Edits to a minibinder against a Bdellovibrio DUF192 domain-containing protein

The binder covers a surface of the Bdellovibrio DUF192 domain-containing protein made mostly of loops, which present aromatic side chains, exposed backbone and a few neighboring charges. All structures and binding outcomes described here are computed predictions, not measurements.

Target sequence: MFAGLSLVLSPQAFAAKEFSKKKVTLGSKTFVVEIAETPDQHERGLMFRSQMGEDEGMLFIFKNEETRFFWMKNTLIDLSIGYFDKSLKLIDVKEMKSGRGVPDSALPSYASAQPAKYALEMNKGWFDKNKIKIGSKLKIH

Starting binder: DLTKEEMIAALEKMLKSKKISPELRQEIRETLKAVLITKKFPKAKPPGRVLELQTVVKRNIKRVKAAEAAQ

Here is the predicted structure of the unmutated complex.
């Protein structure tokens, strides 16, 4: 018997490899988030997630410091977004309502208050719950 | 694609509308602020979770027209 076992990625296993994870610290919280750094990862983001754990989230990393616009297209849960400048300082927090049942033409956009190089998406209310203040510094481990 | 000057003119015109919600008006103000400080306007890509500024302006034009037509 000479059956070599070929490693074949199932569609579900392939999807699970889309985002790497990194440990981060913000305020008194140290937690693990998914990383969106490539254009394709930025496009997908947290689309189609039906839930996230209490301290789960996604850190978007951009090449430039620019005003950022997020919208809740294909985003099934309410999210909180924190925008950070190039020095990893929190400059703005917005609460974003699920896009469930909303046509694209009616979705609002959520702009950063100043040019941002990073965006952190967490569950709705996460920044307030954890007493995270504007000016807090994000550490990426 | 719109030029920076065309974007500014469109957004300023939208802000004169009396038919848009306070929420949409605030989005347009934030968009105008972004256009004024932006030097380069890359061509819009198909939209995902993150919108390019060019796409935001074009969407706002349509949203304001829709709001005005509903009146």
């Amino acid at each position: 018997m000479f059956a070599g076992l070929s490693l074949v990625l199932s569609p579900q296993a392939f999807a699970a490899k889309e985002f790497s994870k990194k440990k981060v610290t913000l305020g008194s919280k140290t937690f693990v988030v998914e990383i969106a750094e490539t254009p394709d990862q930025h496009e997908r983001g947290l689309m189609f997630r039906s839930q996230m754990g209490e301290d789960e989230g996604m850190l978007f990393i951009f090449k430039n410091e620019e005003t950022r616009f997020f919208w809740m297209k294909n985003t099934l849960i309410d999210l909180s977004i924190g925008y950070f400048d190039k020095s990893l300082k929190l400059i703005d927090v917005k609460e974003m309502k699920s896009g469930r049942g909303v046509p694209d033409s009616a979705l609002p956009s959520y702009a950063s208050a100043q040019p941002a190089k990073y965006a952190l998406e967490m569950n709705k209310g996460w920044f307030d719950k954890n007493k995270i203040k504007i000016g807090s510094k994000l550490k990426i481990h | 694609d719109l030029t920076k000057e065309e974007m500014i003119a469109a957004l300023e015109k939208m802000l004169k509308s009396k038919k848009i919600s306070p929420e949409l008006r605030q989005e347009i103000r934030e968009t105008l602020k972004a256009v004024l400080i932006t030097k380069k306007f890359p061509k819009a890509k198909p939209p995902g979770r993150v919108l390019e500024l060019q796409t935001v302006v074009k969407r706002n034009i349509k949203r304001v027209k829709a709001a005005e037509a509903a009146q």

Target residues are always labeled as such; all others belong to the 71-residue binder. Its second and third helices flank target F69, while the loop between them follows the backbone of target F69 to W71. Each mutant derives from the working design, the best so far, which is initially the starting binder.

The first mutant makes two edits, E to H at position 27 and R to M at position 49. E27 touches target P108 and S109, while R49 hydrogen-bonds to target E43, W71 and T75 and forms a salt bridge with target E121. The predicted loss is large. H27 meets target F69 and still bonds to target S109. M49 keeps the backbone pairing but loses arginine's side-chain bonds, and the salt bridge from E30 to target K94 disappears. These missing polar contacts probably contribute.

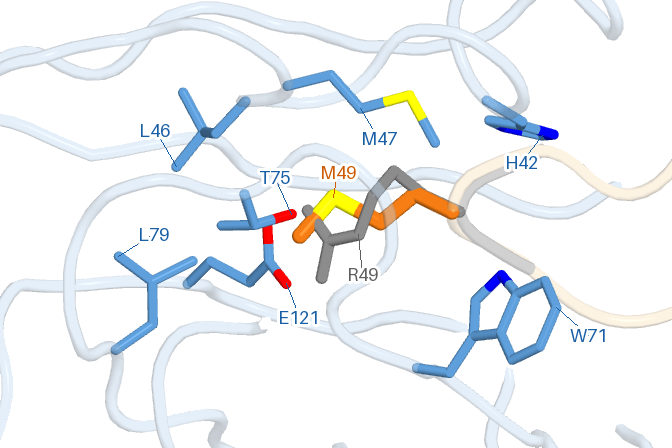
R to M at position 49 near target W71, T75 and E121, with the old side chain gray, the new one orange and target residues blue. Only one of the repeated predictions is pictured each time, with dashes for its possible hydrogen bonds; only those that persist from model to model count as bonds in the text.

Next come G to I at position 48 and L to I at position 51. The G48 backbone bonds to target W71; L51 rests against that ring and pairs with the backbone of target F69. The edits are predicted to impair binding severely. No reliable pose emerges, perhaps because beta-branched residues restrict the loop's shape.

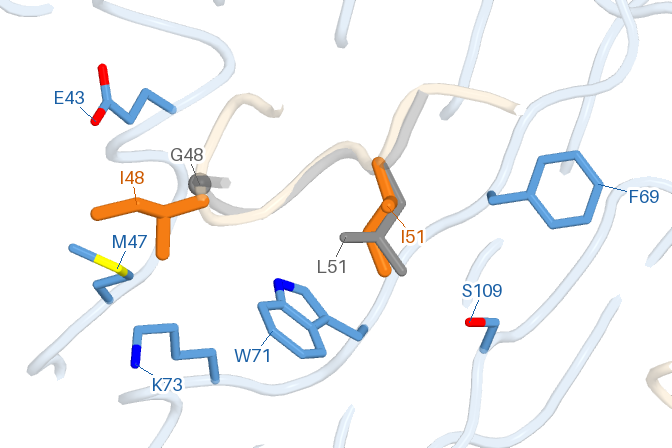
G to I at position 48 and L to I at position 51, with target F69 and W71.

R to E at position 49 is paired with R to K at position 59. R49 bridges to target E121, while R59 lies against target W71 and bonds to the backbone of target D104 and L107. The predicted effect is strongly negative, and the binder cannot be placed with confidence. Repulsion between E49 and target E121 is a plausible cause.

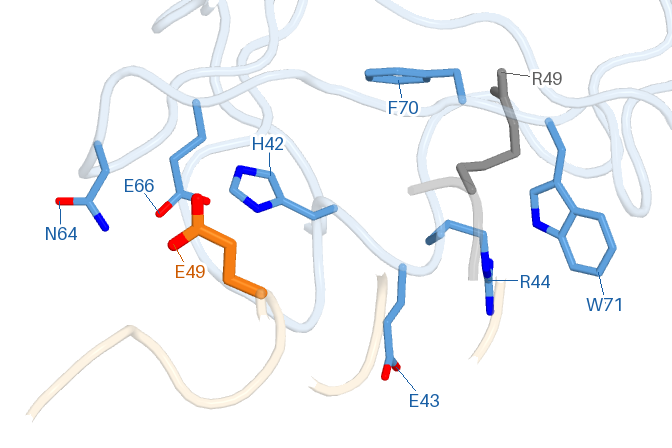
R to E at position 49, laid onto the earlier pose, with target H42, E43 and W71.

R to K at position 59 recurs with E to H at position 30, where glutamate contacts target K94 and A111. This pair is computed to be unfavorable. K59 preserves arginine's contacts, whereas H30 loses the salt bridge and K33 releases the backbone of target A113. That pattern points toward position 30 without isolating it.

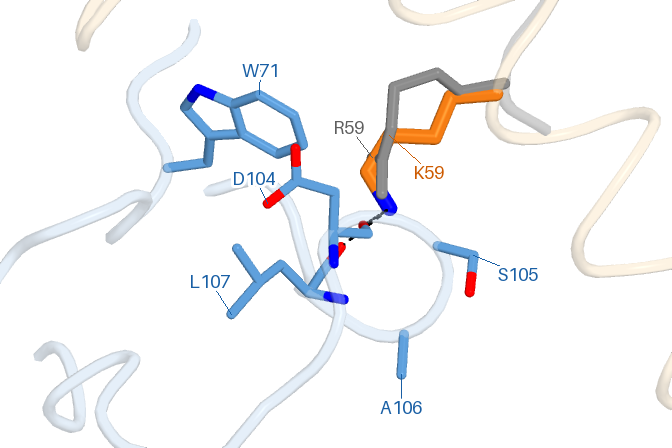
R to K at position 59, with target W71, D104 and L107.

K to F at position 19 and K to V at position 45 replace loop lysines that have no lasting target contact. The mutant is predicted to improve binding and becomes the working design. Neither new residue engages the target, so contacts do not explain the result.

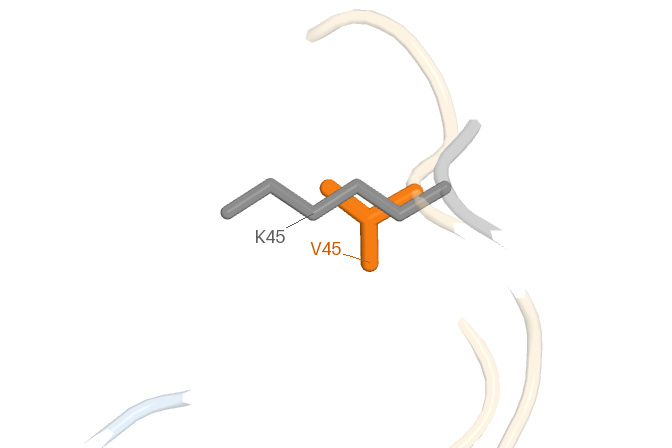
K to V at position 45, with no target residue close enough to show.

I to V at position 37 shortens a side chain touching target P115, and L to M at position 53 alters one touching target F69. A predicted loss follows. M53 still meets the ring, but V37 loses its contact, as does A34 with target F69 and V50 with target F60. The second helix may sit less snugly.

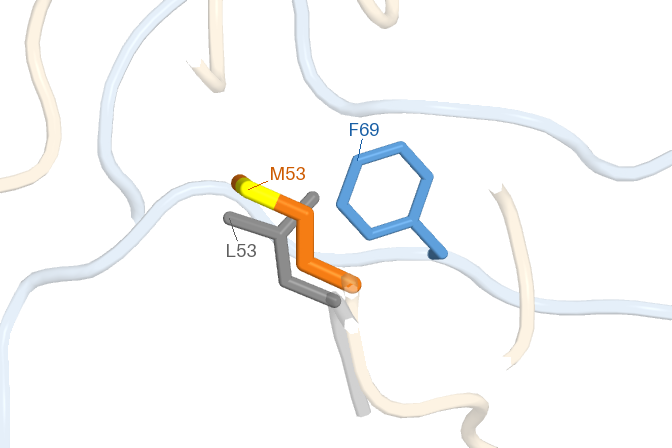
L to M at position 53 beside target F69.

The next edits are E to T at position 52, in the binding loop, and K to E at position 62, in the third helix. Neither original residue touches the target consistently. The predicted effect is positive, and both edits are carried forward. The replacements also lack steady contacts, so any influence on loop shape or charge balance is conjecture.

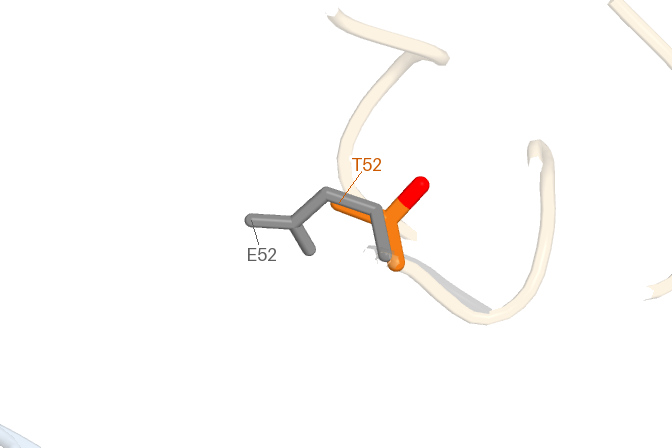
E to T at position 52, with no target residue in drawing range.

T to V at position 31 and L to I at position 53 both lie by target F69, which T31 grazes and L53 presses against. Predicted binding is essentially unchanged, and the working design stays. The new residues behave like the old; E27 and V56 gain packing with target S109, while A34 leaves target F69. Position 53 appears to tolerate a similar aliphatic residue.

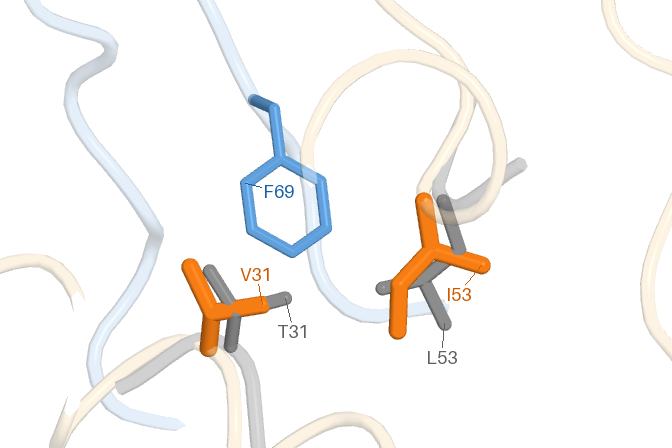
L to I at position 53 and T to V at position 31, with target F69.

Another mutant combines A to D at position 34, against target T67 and F69, with P to V at position 47, against target W71. It is computed to be highly unfavorable. Both aromatic contacts survive, but E27, E30 and K33 lose polar links to target S109, K94 and A113, respectively. A carboxylate beside the phenyl ring may displace the second helix, although removing proline could also loosen the loop.

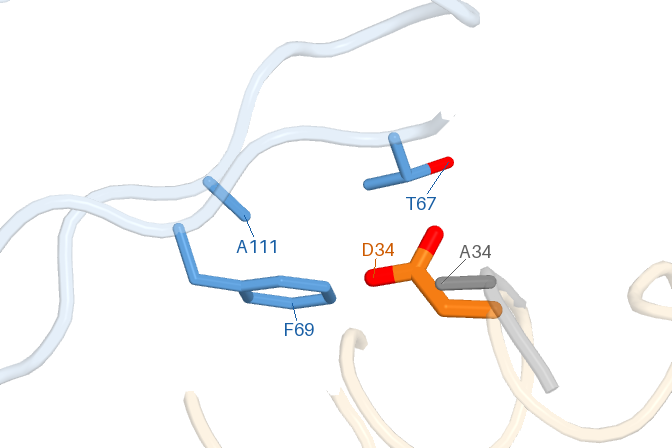
A to D at position 34, with target T67, F69 and A111.

K to R at position 16, T to A at position 38 and T to V at position 55 affect the first helix, a loop and the third helix, all at sites without stable target contact. The result is a predicted gain, and all three join the working design. No new contact accounts for it; an effect on the binder's own fold is possible.

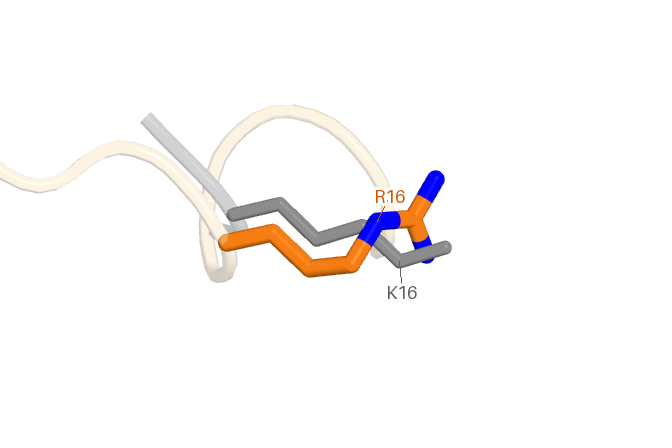
K to R at position 16, with no target residue near enough to draw.

L to Y at position 51 and R to V at position 59 replace residues that both lean on target W71. The predicted effect is markedly negative. Y51 retains leucine's contacts, while V59 no longer reaches the target. Either the bulkier ring or valine's poor fit to a helix could matter, and the lost contacts need not be the cause.

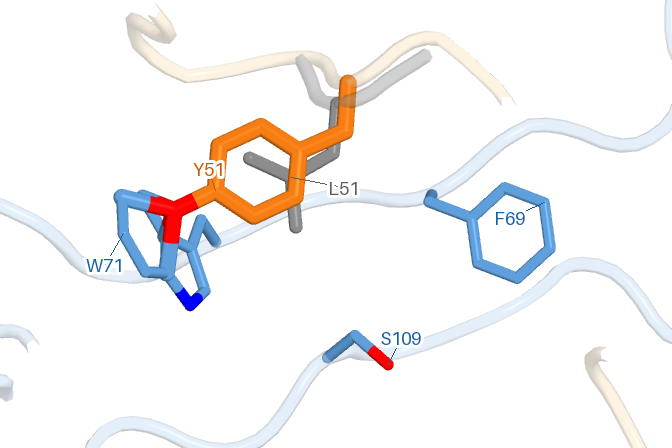
L to Y at position 51, with target F69, W71 and S109.

E to D at position 30 and R to P at position 49 change the salt-bridge partners of target K94 and E121. A large predicted loss results. D30 only brushes target F69 and A111, apparently too short for its bridge. P49 lies against target H42, E43, R44 and M47 but, of the earlier polar links, keeps only the backbone pairing with target W71. Proline lacks both arginine's charge and a backbone hydrogen donor.

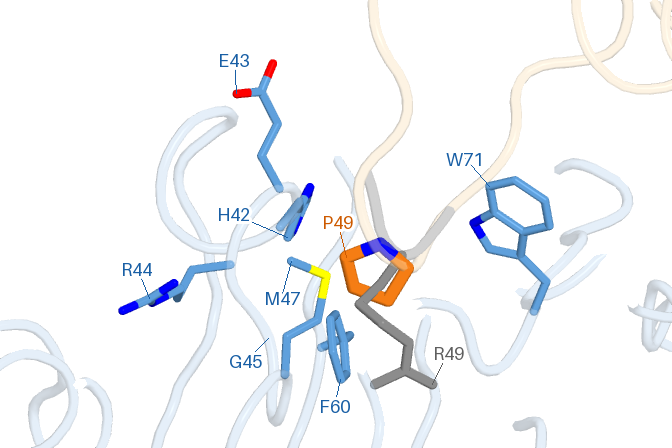
R to P at position 49, with target H42, E43, R44, M47 and W71.

E to D at position 30, opposite target K94, now accompanies L to K at position 51, beside target F69 and W71. Together they are predicted to impair binding greatly. No dependable pose is found. A shortened acid and a charge among aromatic rings could each be responsible.

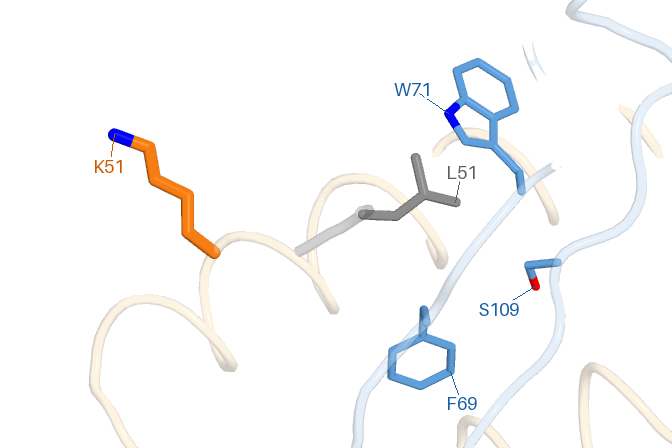
L to K at position 51, laid onto the earlier pose, with target F69 and W71.

In the third helix, V to W at position 56 is combined with R to A at position 63. V56 touches target F69, and R63 skims target S105 and L107 to S109. The mutant is computed to be very unfavorable. A63 has no steady contact, while W56 stays on the ring and bonds to target S109. E27 loses its hold on target P108 and S109, suggesting that tryptophan crowds it out.

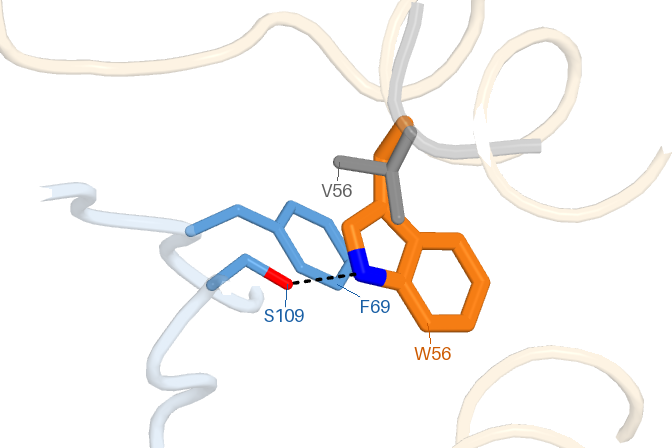
V to W at position 56, with target F69 and S109.

E to K at position 12, away from the interface, comes with R to N at position 59, where arginine contacts target W71, D104 and L107. The predicted effect is about neutral, and neither edit is kept. N59 merely grazes target W71, while R63 settles against target P108. The R59 contacts thus seem dispensable here, possibly because R63 compensates.

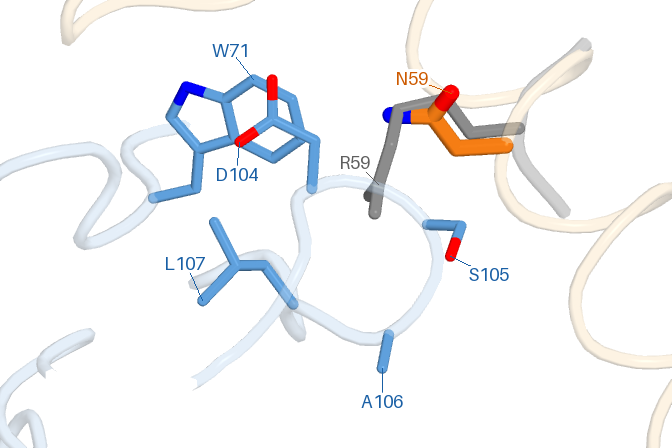
R to N at position 59, with target W71, D104 and L107.

R to L at position 49 and L to M at position 53 alter the partners of target E121 and F69, respectively. The predicted loss is severe, leaving no trustworthy pose. Leucine cannot supply arginine's side-chain hydrogen bonds or charge, a likely explanation, though M53 may contribute.

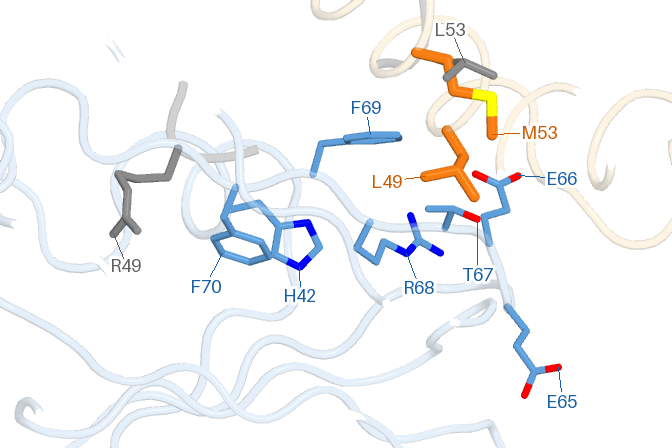
R to L at position 49 and L to M at position 53, laid onto the earlier pose, with target H42, F69 and F70.

K to G at position 40 changes a loop residue with no regular target contact, and L to P at position 53 changes one resting on target F69. These edits are predicted to impair binding. P53 scarcely reaches the ring, although T31 now meets it. Reduced nonpolar cover may be the reason, but both edits also alter backbone flexibility.

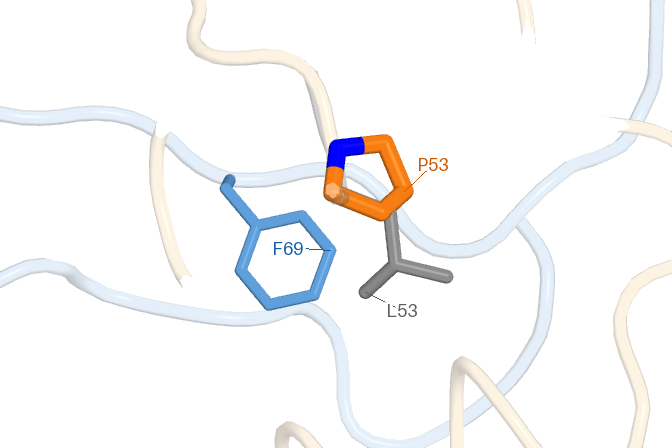
L to P at position 53 beside target F69.

E to L at position 27, I to E at position 37 and R to K at position 59 are made together. E27 contacts target P108 and S109, I37 target P115, and R59 target W71, D104 and L107. The combination is computed to be strongly unfavorable. K59 again retains its contacts. L27 meets target F69 and S109 without hydrogen bonds, E37 only skims target T67 and P115, and E30 and K33 lose their polar links. Disturbance of the second helix is the likeliest cause.

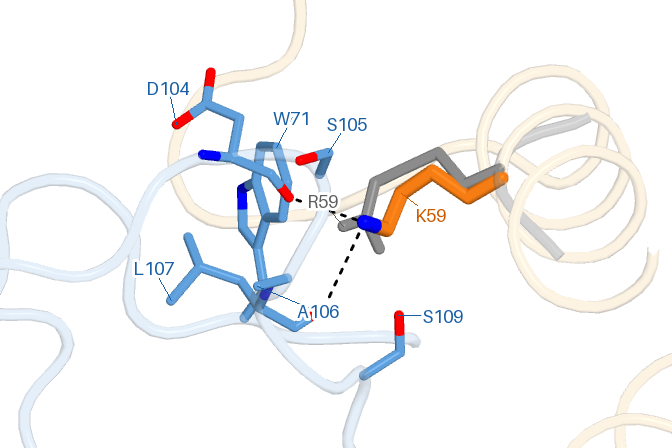
R to K at position 59, with target W71, D104, L107 and S109.

R to H at position 49 and L to V at position 51 revisit the loop residues facing target E121 and W71. The predicted effect is sharply negative. Both keep their backbone pairing, and V51 touches target F69 and W71. H49 packs broadly and hydrogen-bonds to target E121, but the salt bridge and the bond to target T75 are gone, as is the E27 bond to the target S109 side chain. A mostly neutral histidine seems a poor substitute for arginine despite the added packing.

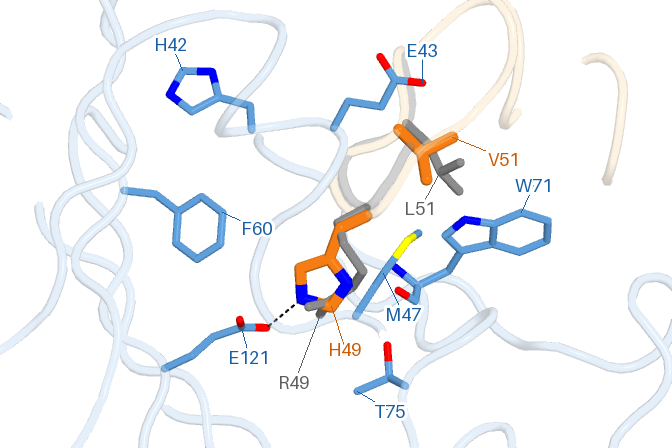
R to H at position 49 and L to V at position 51, with target W71, T75 and E121.

The best design overall is the tenth mutant, which carries R16, F19, A38, V45, T52, V55 and E62 and shows a large predicted gain over the start.

Final binder: DLTKEEMIAALEKMLRSKFISPELRQEIRETLKAVLIAKKFPKAVPPGRVLTLQVVVKRNIERVKAAEAAQ

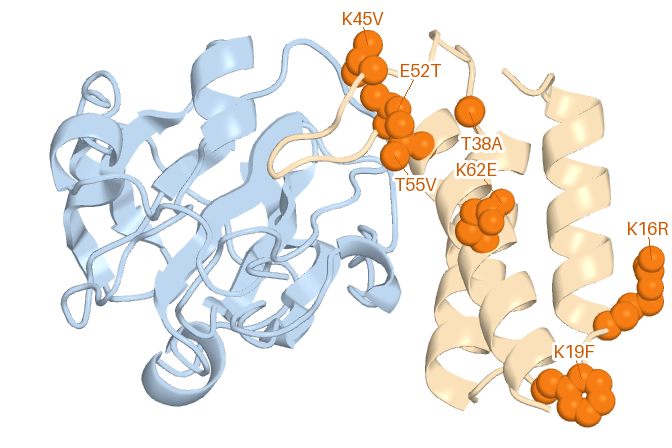
The final complex, with the target pale blue, the binder pale orange and side chains that differ from the start as orange spheres.

The predictions favor keeping the starting interface and refining positions outside it, since no retained edit makes steady target contact. At the center, they favor a loop that pairs with the target backbone, with glycine at 48, nonpolar P47, V50 and L51 against the target's aromatic rings, and arginine at 49 reaching target T75 and E121. Every mutant replacing R49 or L51 shows a large predicted loss, although each carries another edit.

Along the second helix, the predictions favor glutamates at 27 and 30 for target S109 and K94, lysine at 33 for the target A113 backbone, a small residue at 34 and isoleucine at 37 for target P115. In the third, they favor moderate aliphatic side chains on target F69, with leucine or isoleucine at 53 and valine at 56, while position 59 accommodates asparagine as well as arginine. They argue against breaking either salt bridge, placing charges on nonpolar contacts, adding bulk at 56, or introducing proline at 49 or 53.